Sequence changes in an antibody Fv against an Arcobacteraceae helix-turn-helix regulator

The target is a helix-turn-helix transcriptional regulator from Arcobacteraceae: MSNINNTQKLLRANQVAKYLGIGLSTVWLYAKQGKITPIKLSHRVTAFYLDEINKKFGIDEVEKSLNGGAL

The starting Fv, numbered sequentially along each chain: VH: QVQLQQPGAELVMPGASVKLSCKASGYTSTDDDMHWVKQRPGEGLEWIGEIDIDKGDTNDNQKFKGKATLTVDKSSSTAYMQLSSLTSEDSAVYYCARTQYYGGGPPAIDYWGQGTSVTVSS VL: DIQMTQSPSSLSASLGGKVTITCKASQDTNDKLAWYQHKPGKGPRLLIHYAYMLEPGIPSRFSGSGSGRDYSFSISNLEPVDIATYYCLQLDGTVTFGAGTKLELK

This is the structural model for those sequences.
């Protein structure tokens, strides 16, 4: 079970806004600009991959550095 | 530019069926949904349902169950709505419209056809 | 089903004036609320989506606000081109239109 798929966490646009500390309209601007990839889950339901967001904004590297100590 | 092309008018007999078309042109994502909306003369807009252009999955207004059937031919980018067992209550303008998922912000019903006027007469 | 109560059913206002139209939902729509302009012989035109987001090319004299169940739409500096019927629409799950507001100029 440890290698099953929960590593592909999806966030809705309002969750992305909260996660990044930005406005909701800025999340949609980033999607329009191709900085993050909108994924259709179903009728009018859009999500974003958390892994892509962390890579694009350097969040996991910062969190790993802070949580893991000095390299 | 997305354009939605609908026939201008259909004249049909009571008890018959009619199949309305909505052809999309221009660059669009296959992730879009197609909506259908009814407006009787002098009345407001009423949502009939939506269909996923790529997968063919529907989300329908229960008021139109048994009356309207939504289908899609994604190879021609054409959505269809069949209206069955036609009565005078079905005389209306029928619009198609798209929910777009890319290029403009959150999903919105932002591109509309000009409507098809359906007249049911004996 | 989500019910949408749109008020008023009609308005008469002067050129250069301001009008406000309201929609109340029977339940929280999670800001998934849009405003449309509809003129005879044309398809509806999206003005505002997600409660407050103005569509590209729509003048800033159009605005939307509200959250939860209560939403407002305003037109300032009214022009003759604004004569139309206006609809709110919720799209959280199913889709429901308000009954519409017919705008006339005095």
């Amino acid at each position: 079970m440890s290698n099953i798929n929960n590593t592909q966490k999806l966030l809705r646009a309002n969750q992305v806004a909260k996660y990044l500390g930005i406005g909701l309209s800025t999340v949609w601007l980033y999607a329009k600009q191709g900085k993050i990839t909108p994924i259709k889950l179903s009728h009018r339901v859009t999500a974003f991959y958390l892994d892509e967001i962390n890579k694009k904004f350097g969040i996991d590297e910062v969190e790993k550095s802070l949580n893991g100590g000095a390299l | 530019q997305v354009q939605l092309q609908q026939p201008g008018a259909e004249l049909v007999m009571p008890g018959a069926s009619v199949k309305l078309s909505c052809k999309a042109s221009g660059y669009t994502s296959t992730d879009d949904d197609m909506h259908w909306v009814k407006q009787r003369p002098g009345e407001g807009l009423e949502w009939i349902g939506e269909i996923d252009i790529d997968k063919g999955d529907t989300n329908d207004n229960q008021k139109f169950k048994g009356k309207a059937t939504l289908t899609v031919d994604k190879s021609s980018s054409t959505a269809y709505m069949q209206l069955s067992s036609l009565t005078s209550e079905d005389s209306a303008v029928y619009y198609c419209a798209r929910t777009q998922y890319y290029g403009g912000g959150p999903p919105a019903i932002d591109y509309w056809g000009q409507g098809t006027s359906v007249t049911v007469s004996s | 089903d989500i019910q949408m109560t749109q008020s008023p059913s009609s308005l008469s206002a002067s050129l250069g004036g301001k009008v406000t139209i309201t929609c109340k939902a029977s339940q929280d729509t999670n800001d998934k609320l849009a405003w449309y302009q509809h003129k005879p012989g044309k398809g509806p035109r999206l003005l505002i989506h997600y409660a407050y987001m103005l569509e590209p090319g729509i003048p800033s004299r159009f605005s939307g606000s509200g959250s939860g169940r209560d939403y407002s739409f305003s037109i300032s500096n009214l022009e003759p081109v604004d004569i139309a019927t206006y609809y709110c629409l919720q799209l959280d799950g199913t889709v429901t239109f308000g009954a519409g507001t017919k705008l006339e100029l005095k």

All structures and outcomes here are computed predictions, with no experimental check.

The first mutant is H:D33T + H:Y101W + H:Y102G + H:P106Q (H: and L: mark the heavy and light chains; unprefixed residues are the target's). In the starting template, H:Asp33 pairs with Lys40 and hydrogen-bonds to His43. In CDR-H3, H:Tyr101 lies against Lys40 and Arg44, H:Tyr102 against Pro38, and H:Pro106 against Trp28. The predicted verdict is strongly detrimental. No reliable pose emerges, perhaps because a salt bridge and much of the loop's packing are disturbed together.

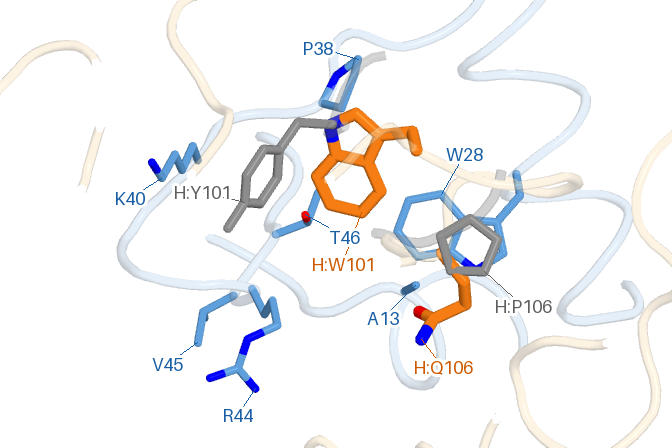
H:Y101W and H:P106Q overlaid on the earlier pose near Trp28, Lys40 and Arg44, with old side chains gray, new ones orange and target residues blue. The close-ups each come from a single predicted structure, whose polar contacts are dashed; the text counts only contacts that most of the models share.

Next comes H:Y101W + H:P107F + L:N30Y. H:Tyr101 touches Lys40 and Arg44, H:Pro107 touches Trp28 and Arg44, and L:Asn30 has no stable partner. In this variant, predicted binding is stronger, and it becomes the template. The pose shifts: both new heavy-chain rings rest on Arg44, L:Tyr30 meets Arg12 and Gln15, and H:Asp33 trades Lys40 for Arg44. Aromatic faces suit arginine's flat guanidinium group, which may explain the gain.

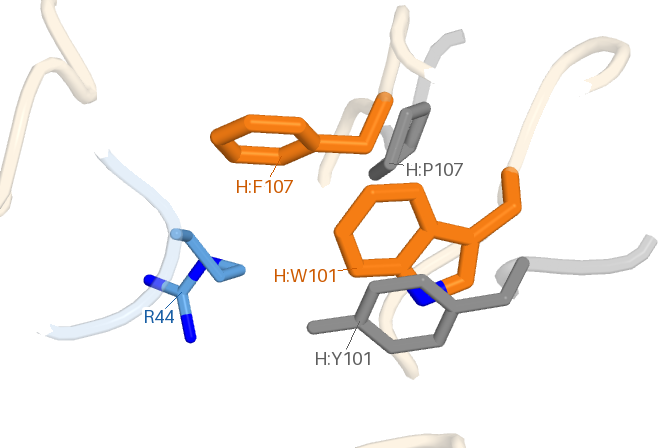
H:Y101W and H:P107F beside Arg44, with the old binder overlaid on the new pose.

In H:D33T + H:P106R + L:Y30N + L:T94S, the changes remove H:Asp33 from His43 and Arg44, H:Pro106 from Trp28, and L:Tyr30 from Arg12 and Gln15. L:Thr94 has no regular contact. With these in place, the target is predicted to be engaged far worse, and the pose is uncertain. Losing an acid while adding an arginine probably suits this basic surface poorly.

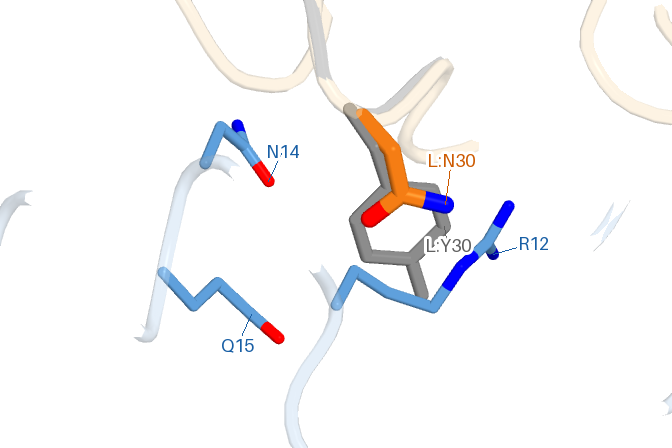
L:Y30N overlaid on the earlier pose near Arg12, Asn14 and Gln15.

H:W101D + L:Y30N + L:D92Y replaces the tryptophan on Arg44, the tyrosine on Arg12 and Gln15, and the aspartate paired with Arg12. The computed verdict is heavily detrimental, with no dependable pose. Arg12 loses both its ring and its counter-charge, a plausible cause.

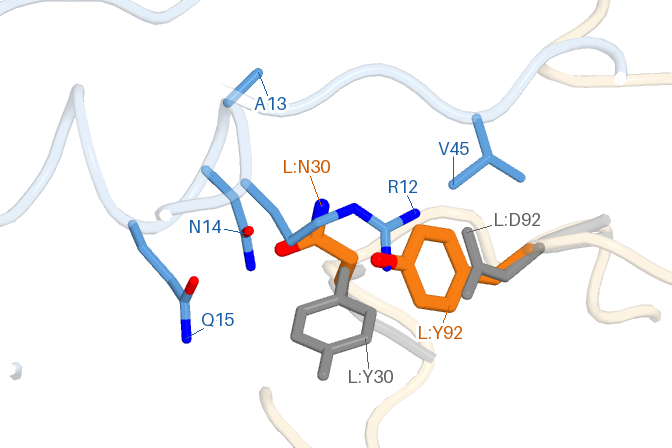
L:Y30N and L:D92Y overlaid on the earlier pose around Arg12 and Gln15.

The following mutant is H:I53P + H:T99E + L:K32A. Neither heavy-chain residue holds the target, while L:Lys32 hydrogen-bonds to the Arg44 backbone but sits near the like-charged Arg12. Here binding is predicted to be stronger, so all three changes carry forward. H:Glu99 forms a salt bridge with Arg44 as H:Asp33 loses its own, and L:Val95 now packs on that arginine. H:Pro53 and L:Ala32 make no steady contact. Better charge matching is the likely reason, though no change is tested alone.

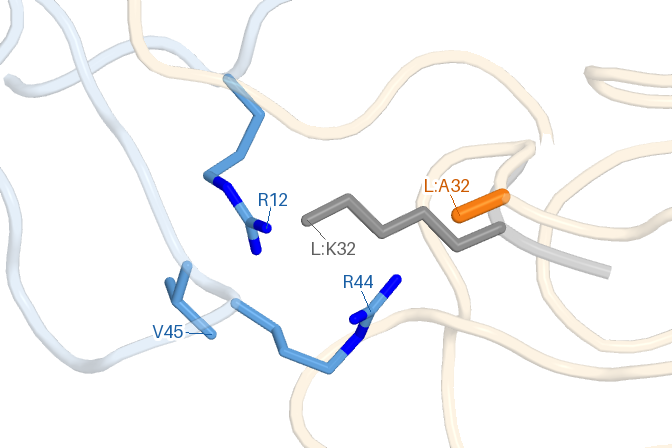
L:K32A beside Arg12, Arg44 and Val45.

H:E50N + H:F107L + L:Y30N + L:G93I alters H:Glu50, which hydrogen-bonds to His43 and pairs with Arg44. H:Phe107 now rests on Ser25, L:Tyr30 on Arg12 and Asn14, and L:Gly93 grazes Arg44 and Val45. With this set, modelled engagement is far worse than the template's. No clear pose remains. Neutralizing an Arg44 partner while adding bulk nearby could be responsible, as could losing the rings.

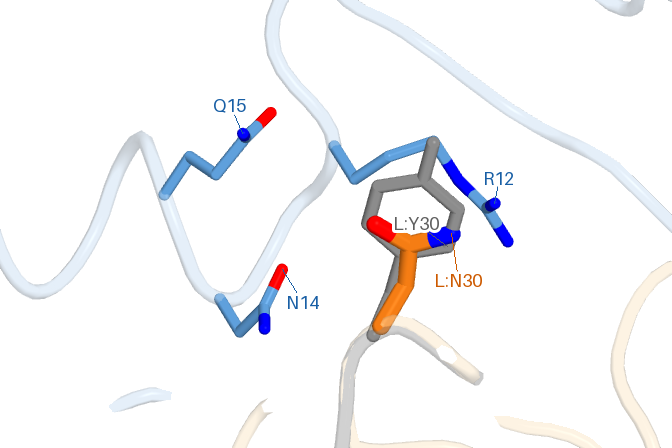
L:Y30N near Arg12, Asn14 and Gln15.

Now take H:E99Y + H:G103Q + L:L91E. H:Glu99 pairs with Arg44, H:Gly103 skims Trp28, Ala31, Lys32 and Pro38, and L:Leu91 bonds to Arg44 through its backbone. The prediction comes out strongly detrimental. H:Tyr99 and L:Glu91 both lie against Arg44, the backbone bond survives, and H:Gln103 only brushes Lys32. Neither a ring nor an acid placed elsewhere appears to replace the lost salt bridge.

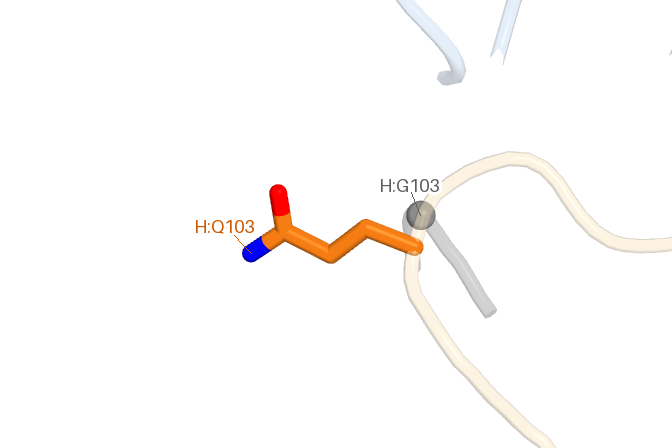
H:G103Q with the old binder overlaid on the new pose and no target residue close enough to draw.

H:G103A + L:D31Y + L:D92N changes that same lightly touching glycine, the aspartate against Asn14, and the aspartate paired with Arg12. This variant's predicted binding is far weaker. L:Tyr31 reaches Asn14 and Leu24, L:Asn92 keeps a hydrogen bond to Arg12, and H:Ala103 has no steady contact. The extra packing probably cannot make up for removing negative charge near Arg12.

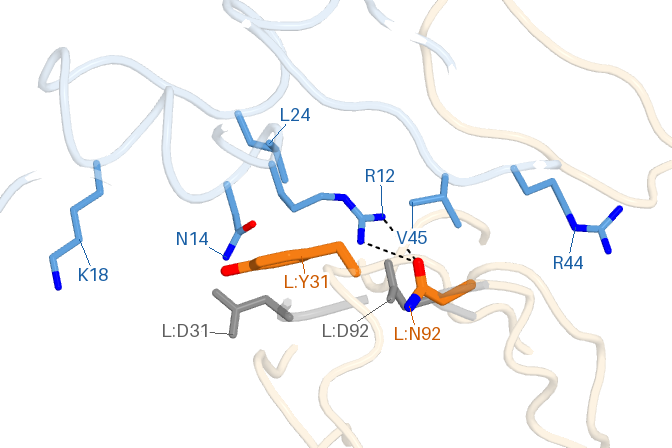
L:D92N and L:D31Y near Arg12, Asn14 and Leu24.

With H:G103D + L:Y30F + L:D31G, the positions involved are the glycine near Trp28, the tyrosine on Arg12 and Asn14, and the aspartate on Asn14. The target is expected to be held far less well. L:Phe30 keeps Arg12 but trades Asn14 for Gln15, L:Gly31 hardly reaches Asn14, and H:Asp103 finds no partner. A looser grip on Asn14 may be the cost.

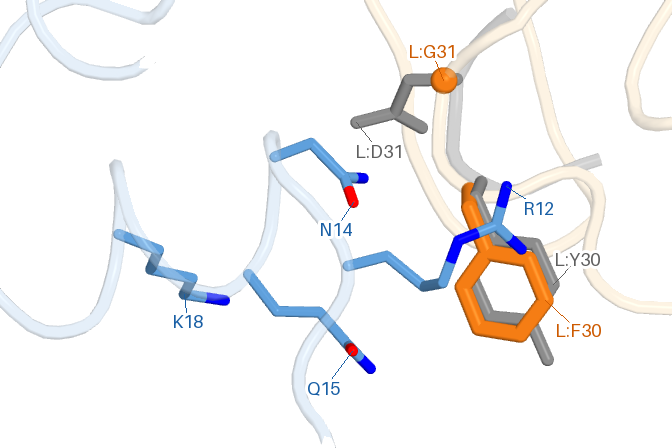
L:Y30F and L:D31G near Arg12, Asn14 and Gln15.

In H:N59R + L:D31T + L:Y50N + L:L91Q, the outgoing H:Asn59 brushes His43 and Arg44, L:Asp31 touches Asn14, L:Tyr50 covers Leu24, and L:Leu91 makes its backbone bond to Arg44. The computed verdict is severely detrimental, and the model settles on no pose. An arginine near Arg44 could repel it, and asparagine is a poor cover for leucine.

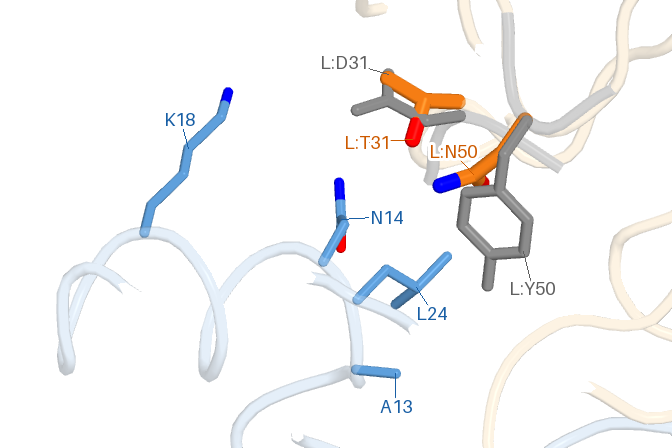
L:Y50N and L:D31T overlaid on the earlier pose near Asn14 and Leu24.

H:Y102D + L:Y30L + L:G93S swaps the tyrosine now on Trp28 and Leu29, the tyrosine on Arg12 and Asn14, and the glycine beside Arg44 and Val45. In this mutant, modelled binding is much weaker. H:Asp102 barely reaches Trp28, L:Leu30 keeps Arg12 and bonds to Asn14 through its backbone, and L:Ser93 remains marginal. The loss of aromatic surface seems the likeliest explanation.

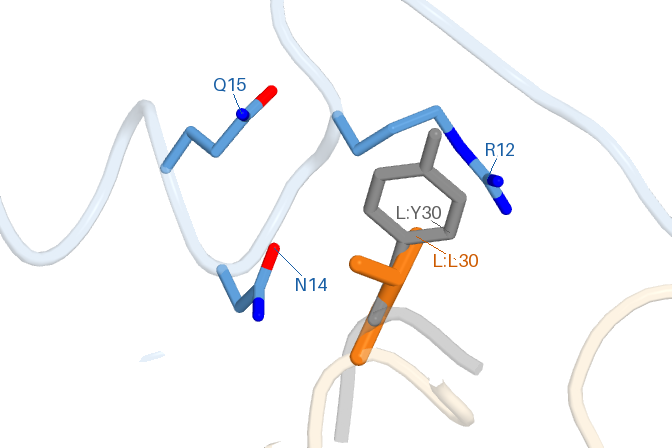
L:Y30L beside Arg12, Asn14 and Gln15.

H:D33Q + H:E99Y + L:Y50I + L:L91W replaces the residues that hydrogen-bond to His43, pair with Arg44, cover Leu24 and make a backbone bond to Arg44, respectively. With them changed, predicted engagement is far worse. L:Ile50 packs on Leu24 and Ser25 and L:Trp91 keeps the backbone bond, but H:Gln33 and H:Tyr99 only graze their partners. Suspicion again falls on lost charge around Arg44.

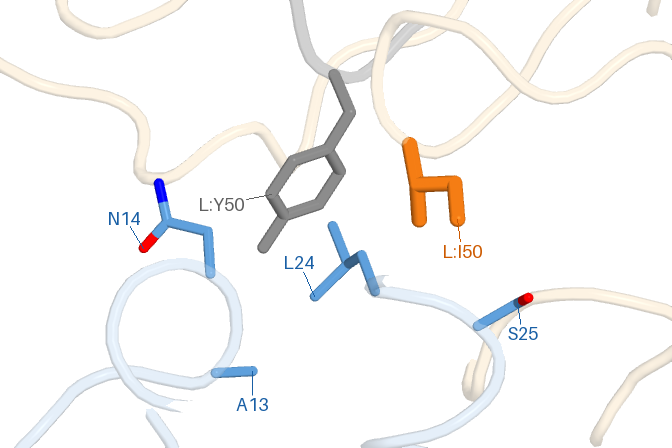
L:Y50I beside Leu24 and Ser25.

H:E99L + H:Y102L + H:G103S stays within CDR-H3, where the old residues pair with Arg44, pack on Trp28 and Leu29, and skim the surface around Lys32. The predicted verdict is detrimental. H:Leu99 lies against Arg44, while the other two lose contact and L:Leu91 gives up its backbone bond. Leucine can touch arginine but cannot balance its charge, which probably matters here.

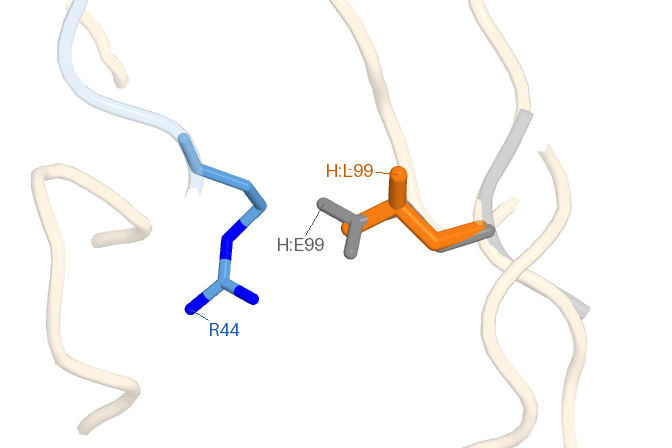
H:E99L beside Arg44, with the old binder overlaid on the new pose.

Of the residues changed in H:D33T + H:A108I + L:Y52S + L:M53I, only H:Asp33 has a steady contact, its hydrogen bond to His43. In this variant, binding is predicted to be stronger, and it takes over as the template. None of the new residues holds the target, although L:Tyr50 gains packing on Ser25. The contacts do not really explain the gain. H:D33T also appeared in two poor mutants, but with different companions and before H:Glu99 was present.

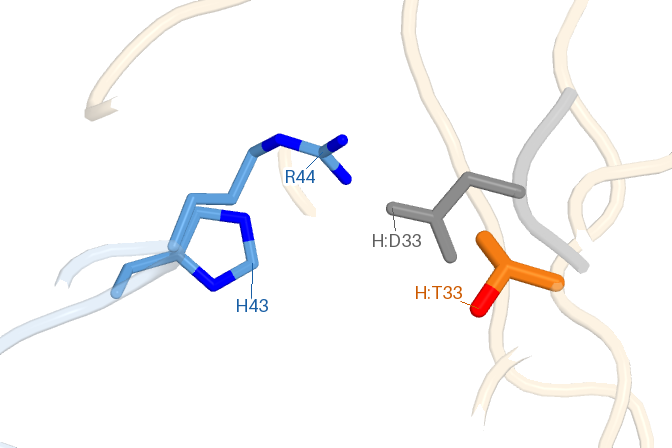
H:D33T near His43 and Arg44.

Next is H:D54E + H:Y102G + H:G103T. H:Tyr102 rests on Lys32 in this template, and the other two have no lasting contact. With these in place, the target is predicted to be engaged about equally well, so the template stays. H:Gly102 only brushes Lys32, and H:Glu54 and H:Thr103 find no partner. This part of CDR-H3 now appears to contribute little.

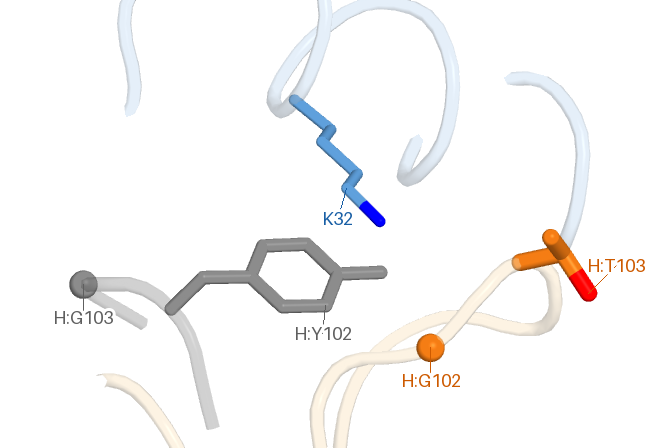
H:Y102G and H:G103T near Lys32, with the old binder overlaid on the new pose.

H:E99L + H:G103T + L:I53M changes the glutamate paired with Arg44 and two residues without steady contacts. The computed verdict is strongly detrimental. H:Leu99 scarcely touches Arg44, and L:Met53 packs on Ser25 while L:Tyr50 loses that contact. The H:Asn59 bond to His43 and the L:Leu91 bond to Arg44 also go. Since H:G103T was tolerated in the previous mutant, the missing salt bridge is the leading suspect.

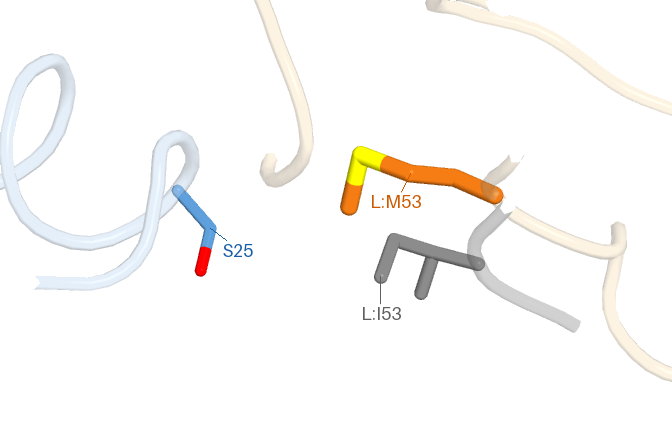
L:I53M beside Ser25.

In H:Y102D + H:P106F + L:D31L, the old residues touch Lys32, Trp28 and Asn14, respectively, with L:Asp31 making a hydrogen bond. Predicted binding is weaker than in the template. H:Asp102 finds no partner, H:Phe106 packs on Leu24 instead, and L:Leu31 barely meets Asn14. His43 swaps its bonds with H:Glu50 and H:Asn59 for one with H:Glu99. Leucine's side chain cannot hydrogen-bond to Asn14, which may account for part of the drop.

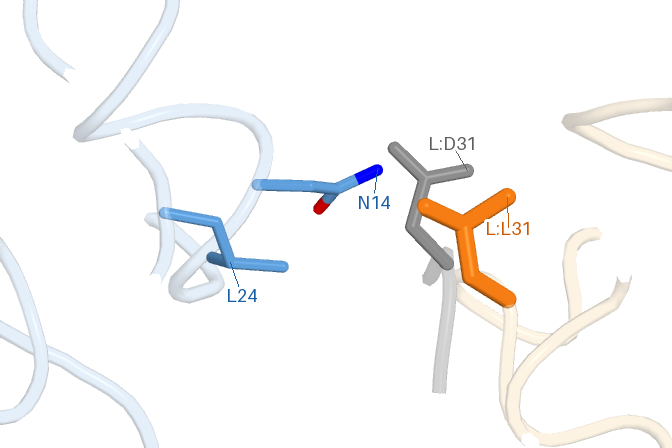
L:D31L near Asn14 and Leu24.

H:E99T + H:W101D + L:S52D returns the Arg44-paired glutamate to threonine and changes two residues that have no regular contact in this template. With this combination, modelled engagement is far worse. None of the new residues holds the target, and contacts with His43, Lys32 and Asn14 are lost. Adding acids elsewhere apparently does not substitute for one positioned at Arg44.

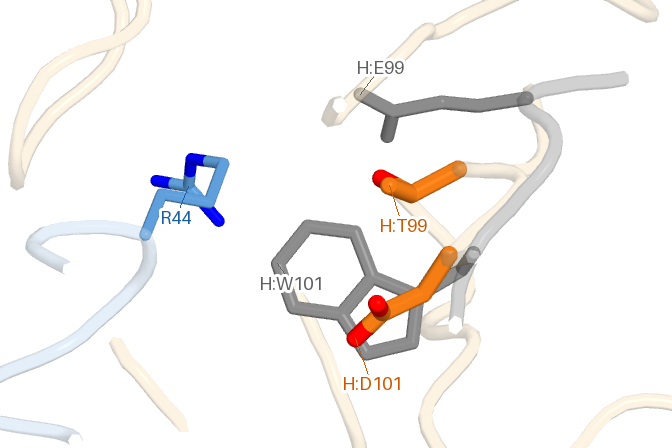
H:W101D and H:E99T near Arg44.

The best design overall carries H:D33T + H:I53P + H:T99E + H:Y101W + H:P107F + H:A108I + L:N30Y + L:K32A + L:Y52S + L:M53I. It is predicted to bind far better than the start, with moderate confidence in its interface.

Its sequence is: VH: QVQLQQPGAELVMPGASVKLSCKASGYTSTDDTMHWVKQRPGEGLEWIGEIDPDKGDTNDNQKFKGKATLTVDKSSSTAYMQLSSLTSEDSAVYYCAREQWYGGGPFIIDYWGQGTSVTVSS VL: DIQMTQSPSSLSASLGGKVTITCKASQDTYDALAWYQHKPGKGPRLLIHYASILEPGIPSRFSGSGSGRDYSFSISNLEPVDIATYYCLQLDGTVTFGAGTKLELK

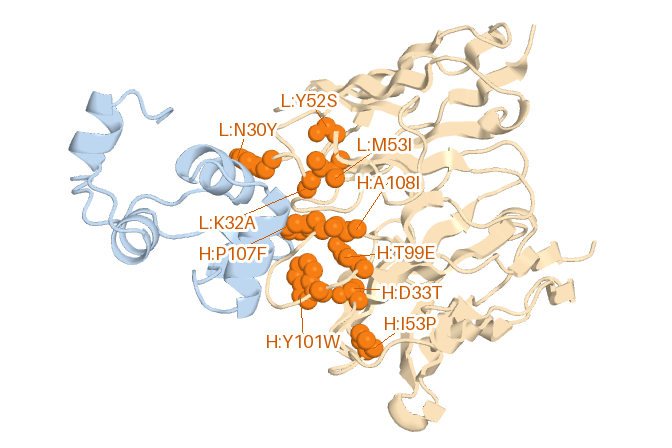
The final complex, with the target pale blue, the binder pale orange and side chains that differ from the start as orange spheres.

The predictions favor a binder built around the target's Arg44. H:Glu50 and H:Glu99 supply negative charge, H:Phe107, L:Leu91 and L:Val95 pack around it, and the backbones of L:Leu91 and L:Gly93 add hydrogen bonds. Neighboring His43 takes polar partners in H:Glu50 and H:Asn59. At the second basic site, Arg12, the favored pairing is an acid at L:92 and a tyrosine at L:30, with L:Asp31 hydrogen-bonding to Asn14 and alanine rather than lysine at L:32. The helix bearing Leu24, Ser25 and Trp28 suits ring-shaped side chains, here L:Tyr50, H:Pro106 and H:Phe107, while the contact between H:Tyr102 and Lys32 looks dispensable.

The predictions disfavor adding positive charge near the target's arginines, neutralizing their acidic partners, and trading the CDR-L1 contacts for other packing. Every mutant that replaces H:Glu99, L:Tyr30, L:Asp31 or L:Asp92 fares worse, although each also carries other changes, so the role of any single residue remains an inference.